# A Minibinder for Woodpecker Apolipoprotein D

The target is apolipoprotein D, a lipid-binding lipocalin, from the woodpecker family (Picidae).

Target sequence: MLGTAVRVSVLLGLLGIGKGQMFHMGPCPDPSVQEDFDINKYLGKWYEIEKLPSGFEKGRCVQAHYSLKDNGKFKVINKEMLSNGKINEVEGEIMHMDVKQPAKLGVRFNWFMPSAPYWVISTDYENYSLVYSCTNILWLFHMDYAWILSRAPEMHPDTVEQLKGVLQSYKIDIDKMTPTEHANCPPEM

The site spans the target's N-terminal helix and a set of strands and loops rich in nonpolar residues. The binder has 89 residues and three helices.

Starting binder: NDNEEFEKAQVKLLIALFKLDDIADEAKKEGSKEGRKLLKIVEKTSNKLWNILLFLIKMQMKAKAYAFGGVGEAKAIEEEFEKVKKATN

Predicted complex (target, then binder):
């Protein structure tokens, strides 16, 4: 029988050798989030301008649509355009996860999965949103993702660099952030 | 929140796995027939708990990939669930 310490050491070695992986030593950063966040002002369409890559996000025109349902819950539809021109989408729920911090949201597409953290670090509702997601692994590592979002399919490069500076101020590694292509996105996506 | 519960479950399983290591070490020191029987049970349990721990880590890693965008990952998870559902019916 392999001892637990050996098993953990092998697992950590395998996690540490992955390129493009968002694994970092220590606990998740705890950035400040948007004060007085109002999800009703956040509804509508958001385009992905830049992101920390997940390895599964392969399309262009990546966007999300947030709306209020008749039952008082909030719906999300994540969309992308595949290389063959097909629109790929999934419907789920976006929800508050912390009564004291309304900007700490969660996103769920499958009832049997934990919700994905969706922390709105900063938004002006009308132009930009800076979103962070992080998970602790074995209390030893964390995996994180970040998104720079815009109401338009573009954002001024100076604004992008300013938002990356905000992430960096919280010790979030921005080196692997990459832009998303939005040229010729269908207007009705 | 449910993400924190998954993180806590990982640590609890890790602690249990280290406790099983201690029991295995005691069973080896026994060197008796009863000690070897205990060691087999401990090894089986340790392997099962390790596989559960790996599953929890995998699920957490997949879950956060779809916070924004992540359409392919969300669909792949649905497909895996449907396969399991068919296999149990």
């Amino acid at each position: 029988m392999l001892g637990t310490a050996v098993r953990v050491s092998v697992l950590l070695g395998l996690l540490g050798i992955g390129k493009g992986q968002m694994f970092h030593m220590g606990p998740c950063p705890d950035p400040s989030v948007q004060e007085d966040f109002d999800i009703n002002k956040y509804l509508g369409k958001w385009y992905e301008i830049e992101k920390l890559p997940s390895g599964f996000e392969k399309g262009r025109c990546v966007q999300a649509h947030y709306s209020l349902k008749d039952n008082g819950k909030f719906k999300v539809i994540n969309k992308e355009m595949l290389s063959n021109g097909k629109i790929n989408e999934v419907e789920g729920e976006i929800m508050h996860m912390d009564v004291k911090q309304p900007a700490k949201l969660g996103v769920r597409f499958n009832w049997f999965m934990p919700s994905a953290p969706y922390w709105v670090i900063s938004t002006d509702y009308e132009n930009y949103s800076l979103v962070y997601s992080c998970t602790n692994i074995l209390w030893l590592f964390h995996m994180d993702y970040a998104w720079i979002l815009s109401r338009a399919p573009e954002m001024h490069p100076d604004t992008v660099e300013q938002l990356k500076g905000v992430l960096q101020s919280y010790k979030i590694d921005i080196d692997k952030m990459t832009p998303t292509e939005h040229a010729n996105c269908p207007p009705e996506m | 929140n449910d993400n924190e519960e998954f993180e806590k479950a990982q640590v609890k399983l890790l602690i249990a796995l280290f406790k099983l290591d201690d029991i295995a070490d005691e069973a080896k020191k026994e060197g008796s027939k009863e000690g070897r029987k205990l060691l087999k049970i401990v090894e089986k349990t340790s392997n099962k708990l390790w596989n559960i721990l790996l599953f929890l880590i995998k699920m957490q890693m997949k879950a956060k990939a779809y916070a924004f965008g992540g359409v392919g990952e969300a669909k792949a998870i649905e497909e895996e669930f449907e396969k399991v559902k068919k296999a149990t019916n």

All structures and effects on binding here are computed estimates, not measurements. Each design mutates the best binder so far, called the parent sequence.

## Phe81→Leu

Following Phe81→Leu, the binder is predicted to bind more strongly. In its third helix, Phe81 rests on target Trp111 and Phe112, whereas leucine meets target Leu15. Nonpolar contact with the target's N-terminal helix may be what helps. The mutation is carried forward.

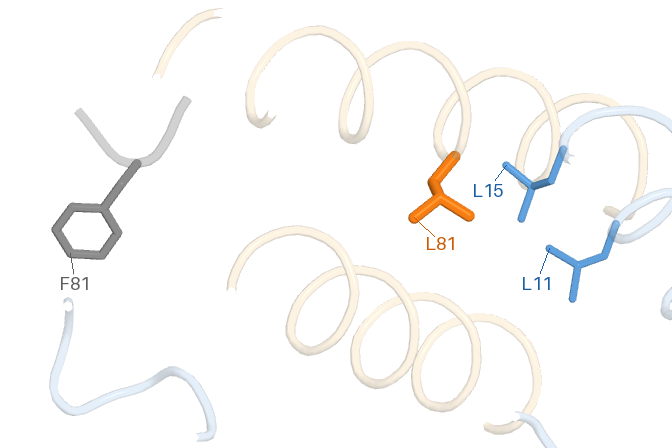
Phe81→Leu near target Leu11 and Leu15, with the old binder overlaid on the new pose, the old side chain gray, the new orange and target residues blue. Only one of the repeated predictions is pictured each time, with dashes for its possible hydrogen bonds; the text counts only contacts that most of the models share.

## Gly72→Ser and Glu80→Ala

With Gly72→Ser and Glu80→Ala, modelled binding rises. Both lie in the binder's third helix. Where glycine scarcely reaches the target, serine hydrogen-bonds to target Glu80 and the backbone of target Glu57. Binder Ala80 keeps a contact with target Phe56 but gives up an internal salt bridge. Either change could be responsible, and both join the parent sequence.

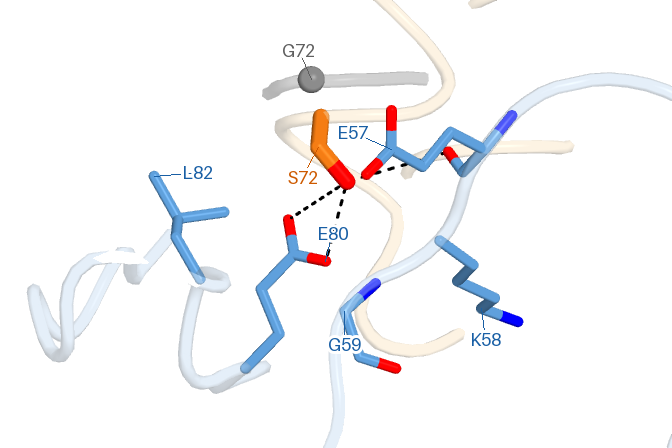
Gly72→Ser with target Glu57 and Glu80.

## Leu17→Ser and Asp21→His

After Leu17→Ser and Asp21→His, the target is expected to be bound far worse than by the parent sequence. Both original residues, in the binder's first helix, pack against and hydrogen-bond to target Thr4. Serine makes no lasting contact, and histidine touches target Met1 instead. Aspartate is well suited to capping the start of a helix, so losing this hold probably matters. The pair is dropped.

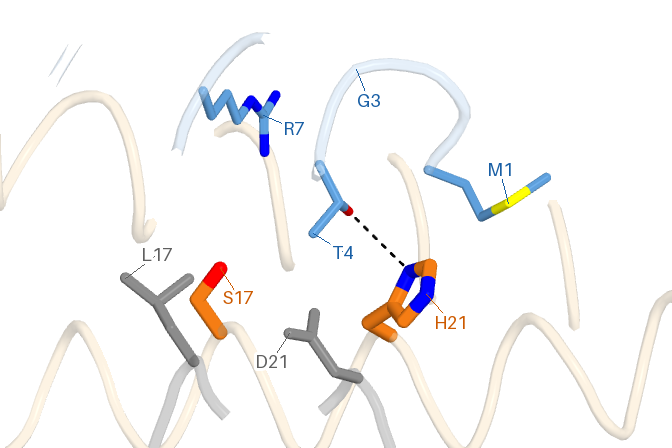
Leu17→Ser and Asp21→His with target Met1, Gly3 and Thr4.

## Gln60→Phe and Tyr66→Val

The Gln60→Phe, Tyr66→Val variant binds much more weakly than the parent sequence in the prediction. In the binder's second helix, Phe60 adds target Thr135 to an existing contact with Pro114. Tyr66 spans target Val90, Phe109 and Met113, but valine reaches only Phe109 of these. The lost nonpolar coverage is a plausible cause, though not isolated. Neither mutation is kept.

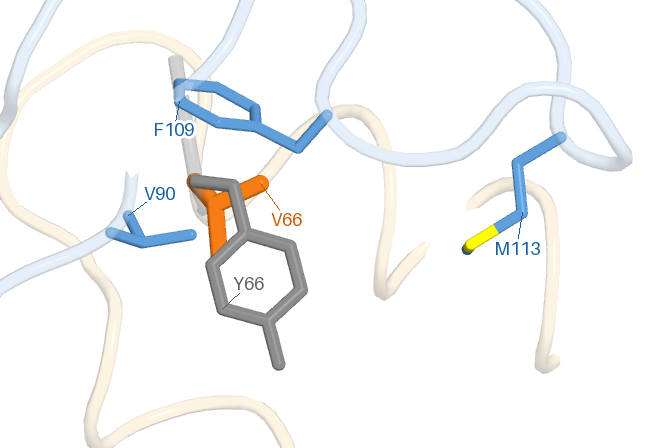
Tyr66→Val with target Val90, Phe109 and Met113.

## Lys64→Val

Lys64→Val is expected to leave the complex about as stable as before. From the binder's second helix, lysine lies along target Ser133, Cys134, Thr135, Met143 and Tyr145, hydrogen-bonding to Thr135. Valine retains only Tyr145. Perhaps the cost of burying lysine's charge offsets its extra contacts. The parent sequence stands.

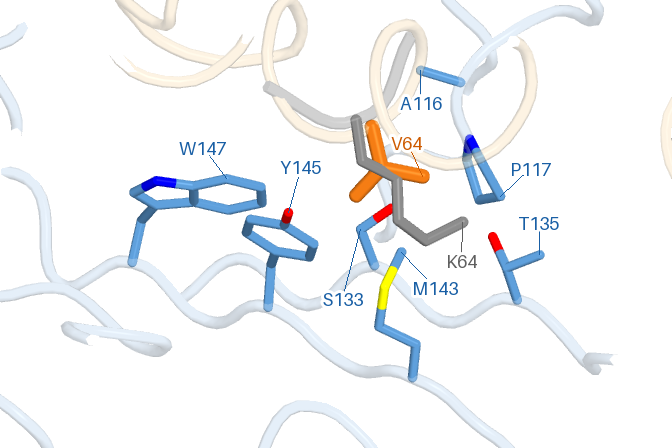
Lys64→Val with target Ser133, Thr135, Met143 and Tyr145.

## Lys64→Gln and Leu81→Phe

Lys64→Gln with Leu81→Phe is predicted to leave the binder better able to bind. Glutamine's neutral amide hydrogen-bonds to the side chains of target Ser133 and Thr135 and the backbones of Ser133 and Met143, where lysine bonds only to Thr135. The restored binder Phe81 now covers target Leu11 as well as Leu15, suggesting that its placement matters more than the choice between leucine and phenylalanine. The two effects cannot be separated, and both mutations are carried forward.

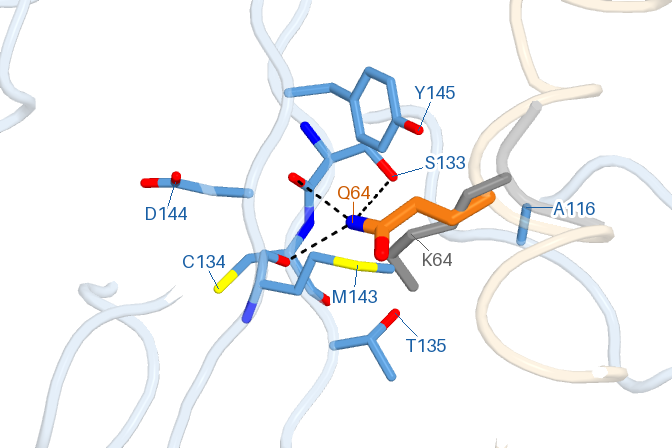
Lys64→Gln with target Ser133, Thr135 and Met143.

## Trp50→Gln and Ser72→His

Following Trp50→Gln and Ser72→His, predicted binding is far weaker. Trp50, in the binder's second helix, covers target Arg7, Val8 and Leu11; glutamine keeps only Arg7, and neighboring hydrogen bonds to that arginine vanish. Histidine settles against target Glu57 and Leu82 but loses one of serine's bonds to target Glu80. Uncovering the nonpolar helix face may be costly, although histidine's bulk could contribute. Both are discarded.

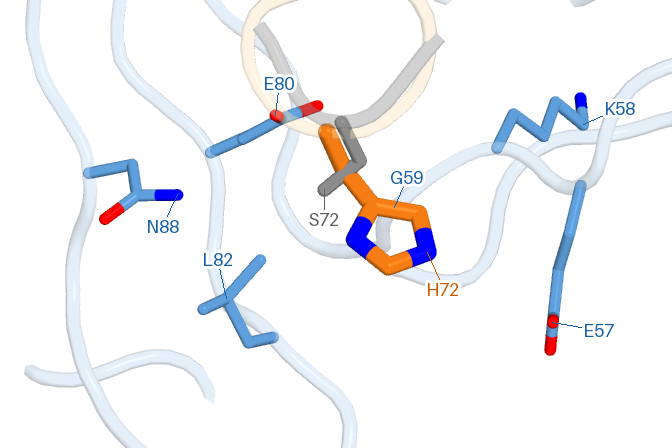
Ser72→His with target Glu57, Glu80 and Leu82.

## Ala67→Glu and Lys83→His

With Ala67→Glu and Lys83→His, modelled binding holds roughly steady. Ala67, ending the binder's second helix, touches target Trp147. Glutamate adds target Phe109 and Ala116 and hydrogen bonds to Ser133 and Asn78, but a charge in these largely nonpolar surroundings may cancel the gain. Either residue at binder position 83 only grazes target Leu14. The parent sequence stays.

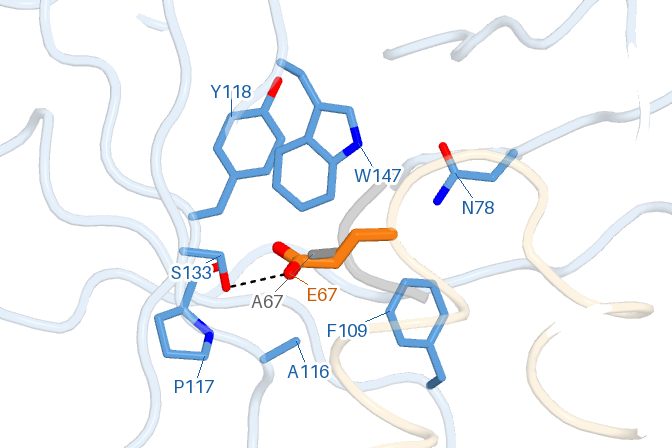
Ala67→Glu with target Phe109, Ser133 and Trp147.

## Leu53→Glu and Glu73→Gln

After Leu53→Glu and Glu73→Gln, the target should be bound about as well as before, according to the prediction. Binder position 53 nearly loses contact with target Leu138. Binder Gln73 gives up the salt bridge to target Lys58 but still hydrogen-bonds to Ser54 and lies against Phe56 and Lys58. Neither lost interaction appears essential. The mutations are not adopted.

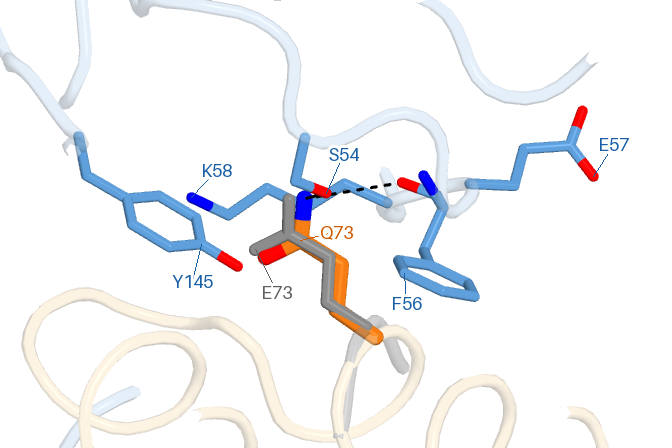
Glu73→Gln with target Ser54, Phe56 and Lys58.

## Leu17→Met and Phe68→His

The Leu17→Met, Phe68→His variant and the parent sequence are computed to bind about equally. Methionine preserves leucine's contacts with target Thr4. Phe68, in the loop between the binder's second and third helices, sits among target strand residues including Trp46, Val62, Trp147 and Leu149. Histidine shifts toward target Lys51 and Tyr145 and hydrogen-bonds to Trp147, which may compensate. Neither change is retained.

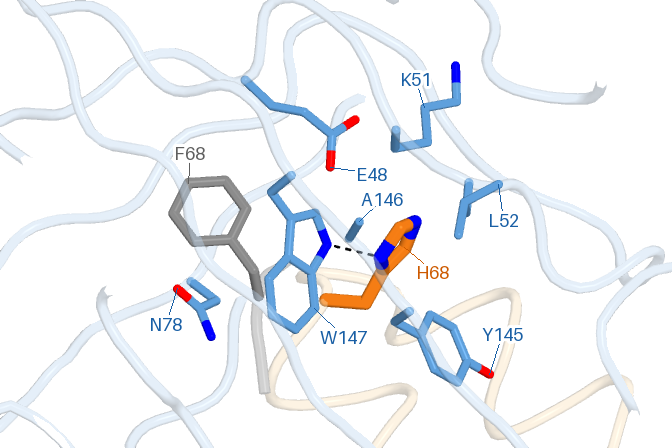
Phe68→His with target Lys51, Tyr145 and Trp147.

## Lys8→Ala and Lys62→Arg

Lys8→Ala with Lys62→Arg is expected to weaken the complex greatly. Binder Lys8 only brushes target Trp139, and alanine has no stable contact. At binder position 62, both side chains just skim target Met113. A few nonpolar contacts disappear elsewhere, but the local changes do not explain so large a drop. The pair is set aside.

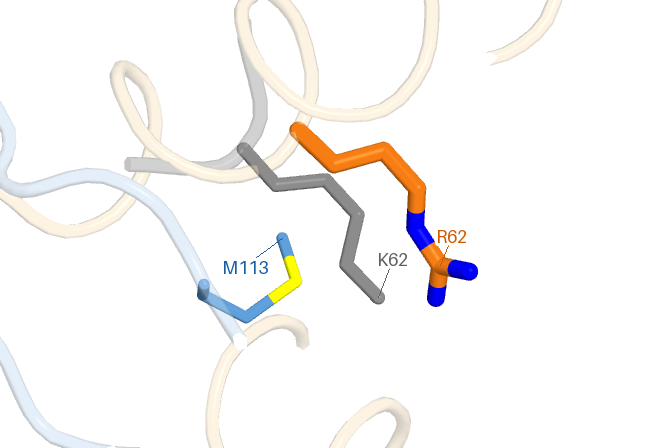
Lys62→Arg with target Met113.

## Gln64→Pro

Gln64→Pro is predicted to leave the binder much less able to bind. Proline still touches target Ser133, Thr135 and Tyr145 but forms none of glutamine's hydrogen bonds. Since valine matches lysine here without such bonds, proline probably also disturbs the binder's second helix. Glutamine stays.

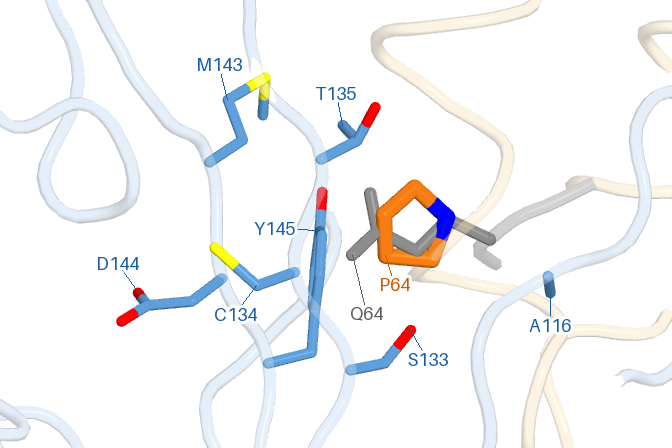
Gln64→Pro with target Ser133, Thr135 and Tyr145.

## Phe68→Tyr and Ala87→Val

Following Phe68→Tyr and Ala87→Val, predicted binding is about as strong as before. Tyrosine leaves most of phenylalanine's partners for target Tyr118, Val131, Ser133 and Tyr145, keeping Trp147 and hydrogen-bonding to the Pro117 backbone. The cavity seems to accept a ring in several positions. Binder Val87 firms up a marginal contact with target Val10. The parent sequence is unchanged.

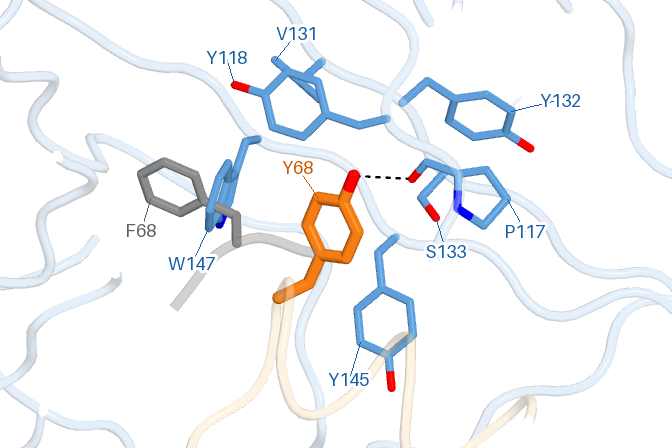
Phe68→Tyr with target Pro117, Tyr118 and Trp147.

## Gln64→Met and Ser72→Gly

With Gln64→Met and Ser72→Gly, modelled binding changes little. Methionine forms no hydrogen bonds but covers glutamine's packing partners plus target Pro117 and Thr135, so nonpolar contact may substitute for polar bonding. Glycine keeps the backbone bond to target Glu80, suggesting that serine's hydroxyl is dispensable in this combination. Neither is carried forward.

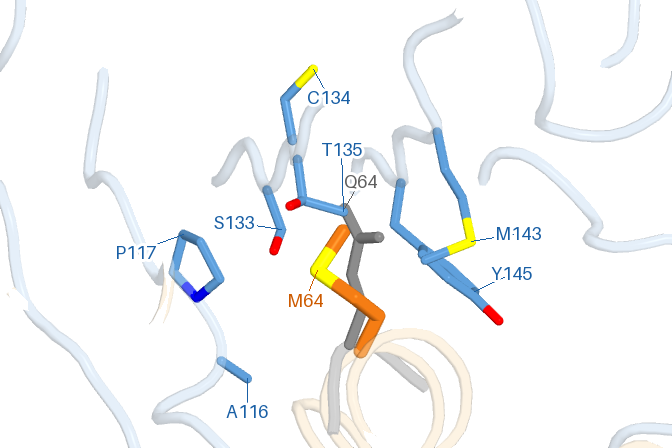
Gln64→Met with target Pro117, Thr135 and Met143.

## Glu43→Tyr and Ile57→Val

After Glu43→Tyr and Ile57→Val, the target is expected to be bound about as well as by the parent sequence. In the binder's second helix, position 43 still touches target Met1 and position 57 still touches target Leu138. These preserved contacts fit the neutral result, and the parent sequence stands.

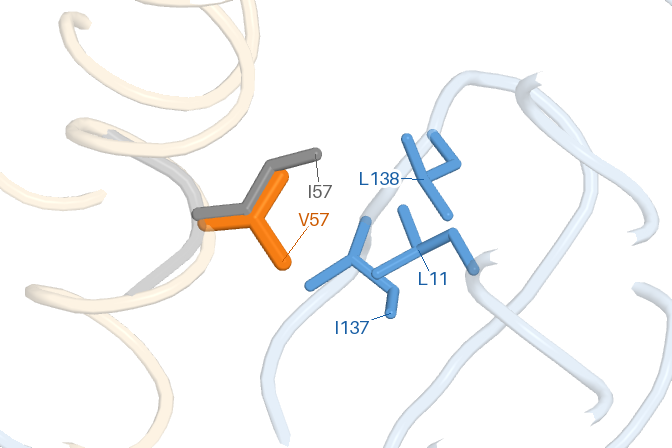
Ile57→Val with target Ile137 and Leu138.

## The resulting binder

The best design is the one produced by Lys64→Gln and Leu81→Phe. Its net changes are Lys64→Gln, Gly72→Ser and Glu80→Ala. It is predicted to bind far better than the starting binder, with a confidently modelled interface.

Final binder: NDNEEFEKAQVKLLIALFKLDDIADEAKKEGSKEGRKLLKIVEKTSNKLWNILLFLIKMQMKAQAYAFGGVSEAKAIEEAFEKVKKATN

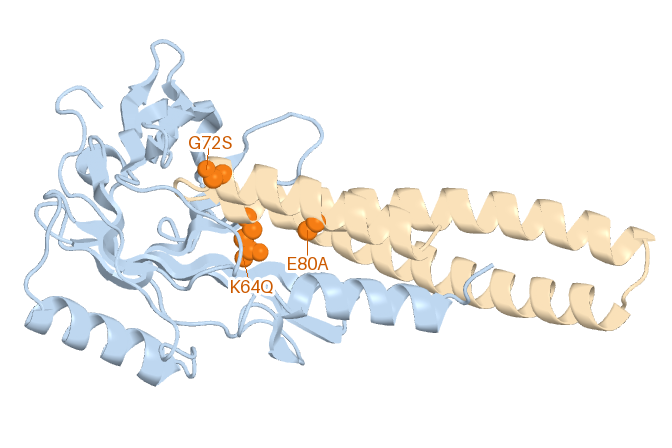
The whole final complex, target pale blue and binder pale orange, with side chains that differ from the start as orange spheres.

## What the target asks of a binder

Along the target's N-terminal helix, the predictions favor a nonpolar binder residue at 17 and Asp21 against target Thr4, with binder Trp50 and a bulky nonpolar residue at 81 covering the face around target Leu11 and Leu15. Among the strands, they favor binder Tyr66 over target Val90, Phe109 and Met113, and a ring at binder position 68 beside target Trp147. Binder position 64 suits a long neutral side chain, glutamine or methionine, near target Ser133 and Thr135. A small residue at 72 can bond through its backbone to target Glu80, while binder Ala80 meets target Phe56. Much of this evidence comes from paired mutations.

The predictions argue against proline at binder position 64 and against the combinations that release target Thr4 or shrink binder Trp50 or Tyr66. They also counsel caution in changing binder Lys8 and Lys62 together, however peripheral those residues look.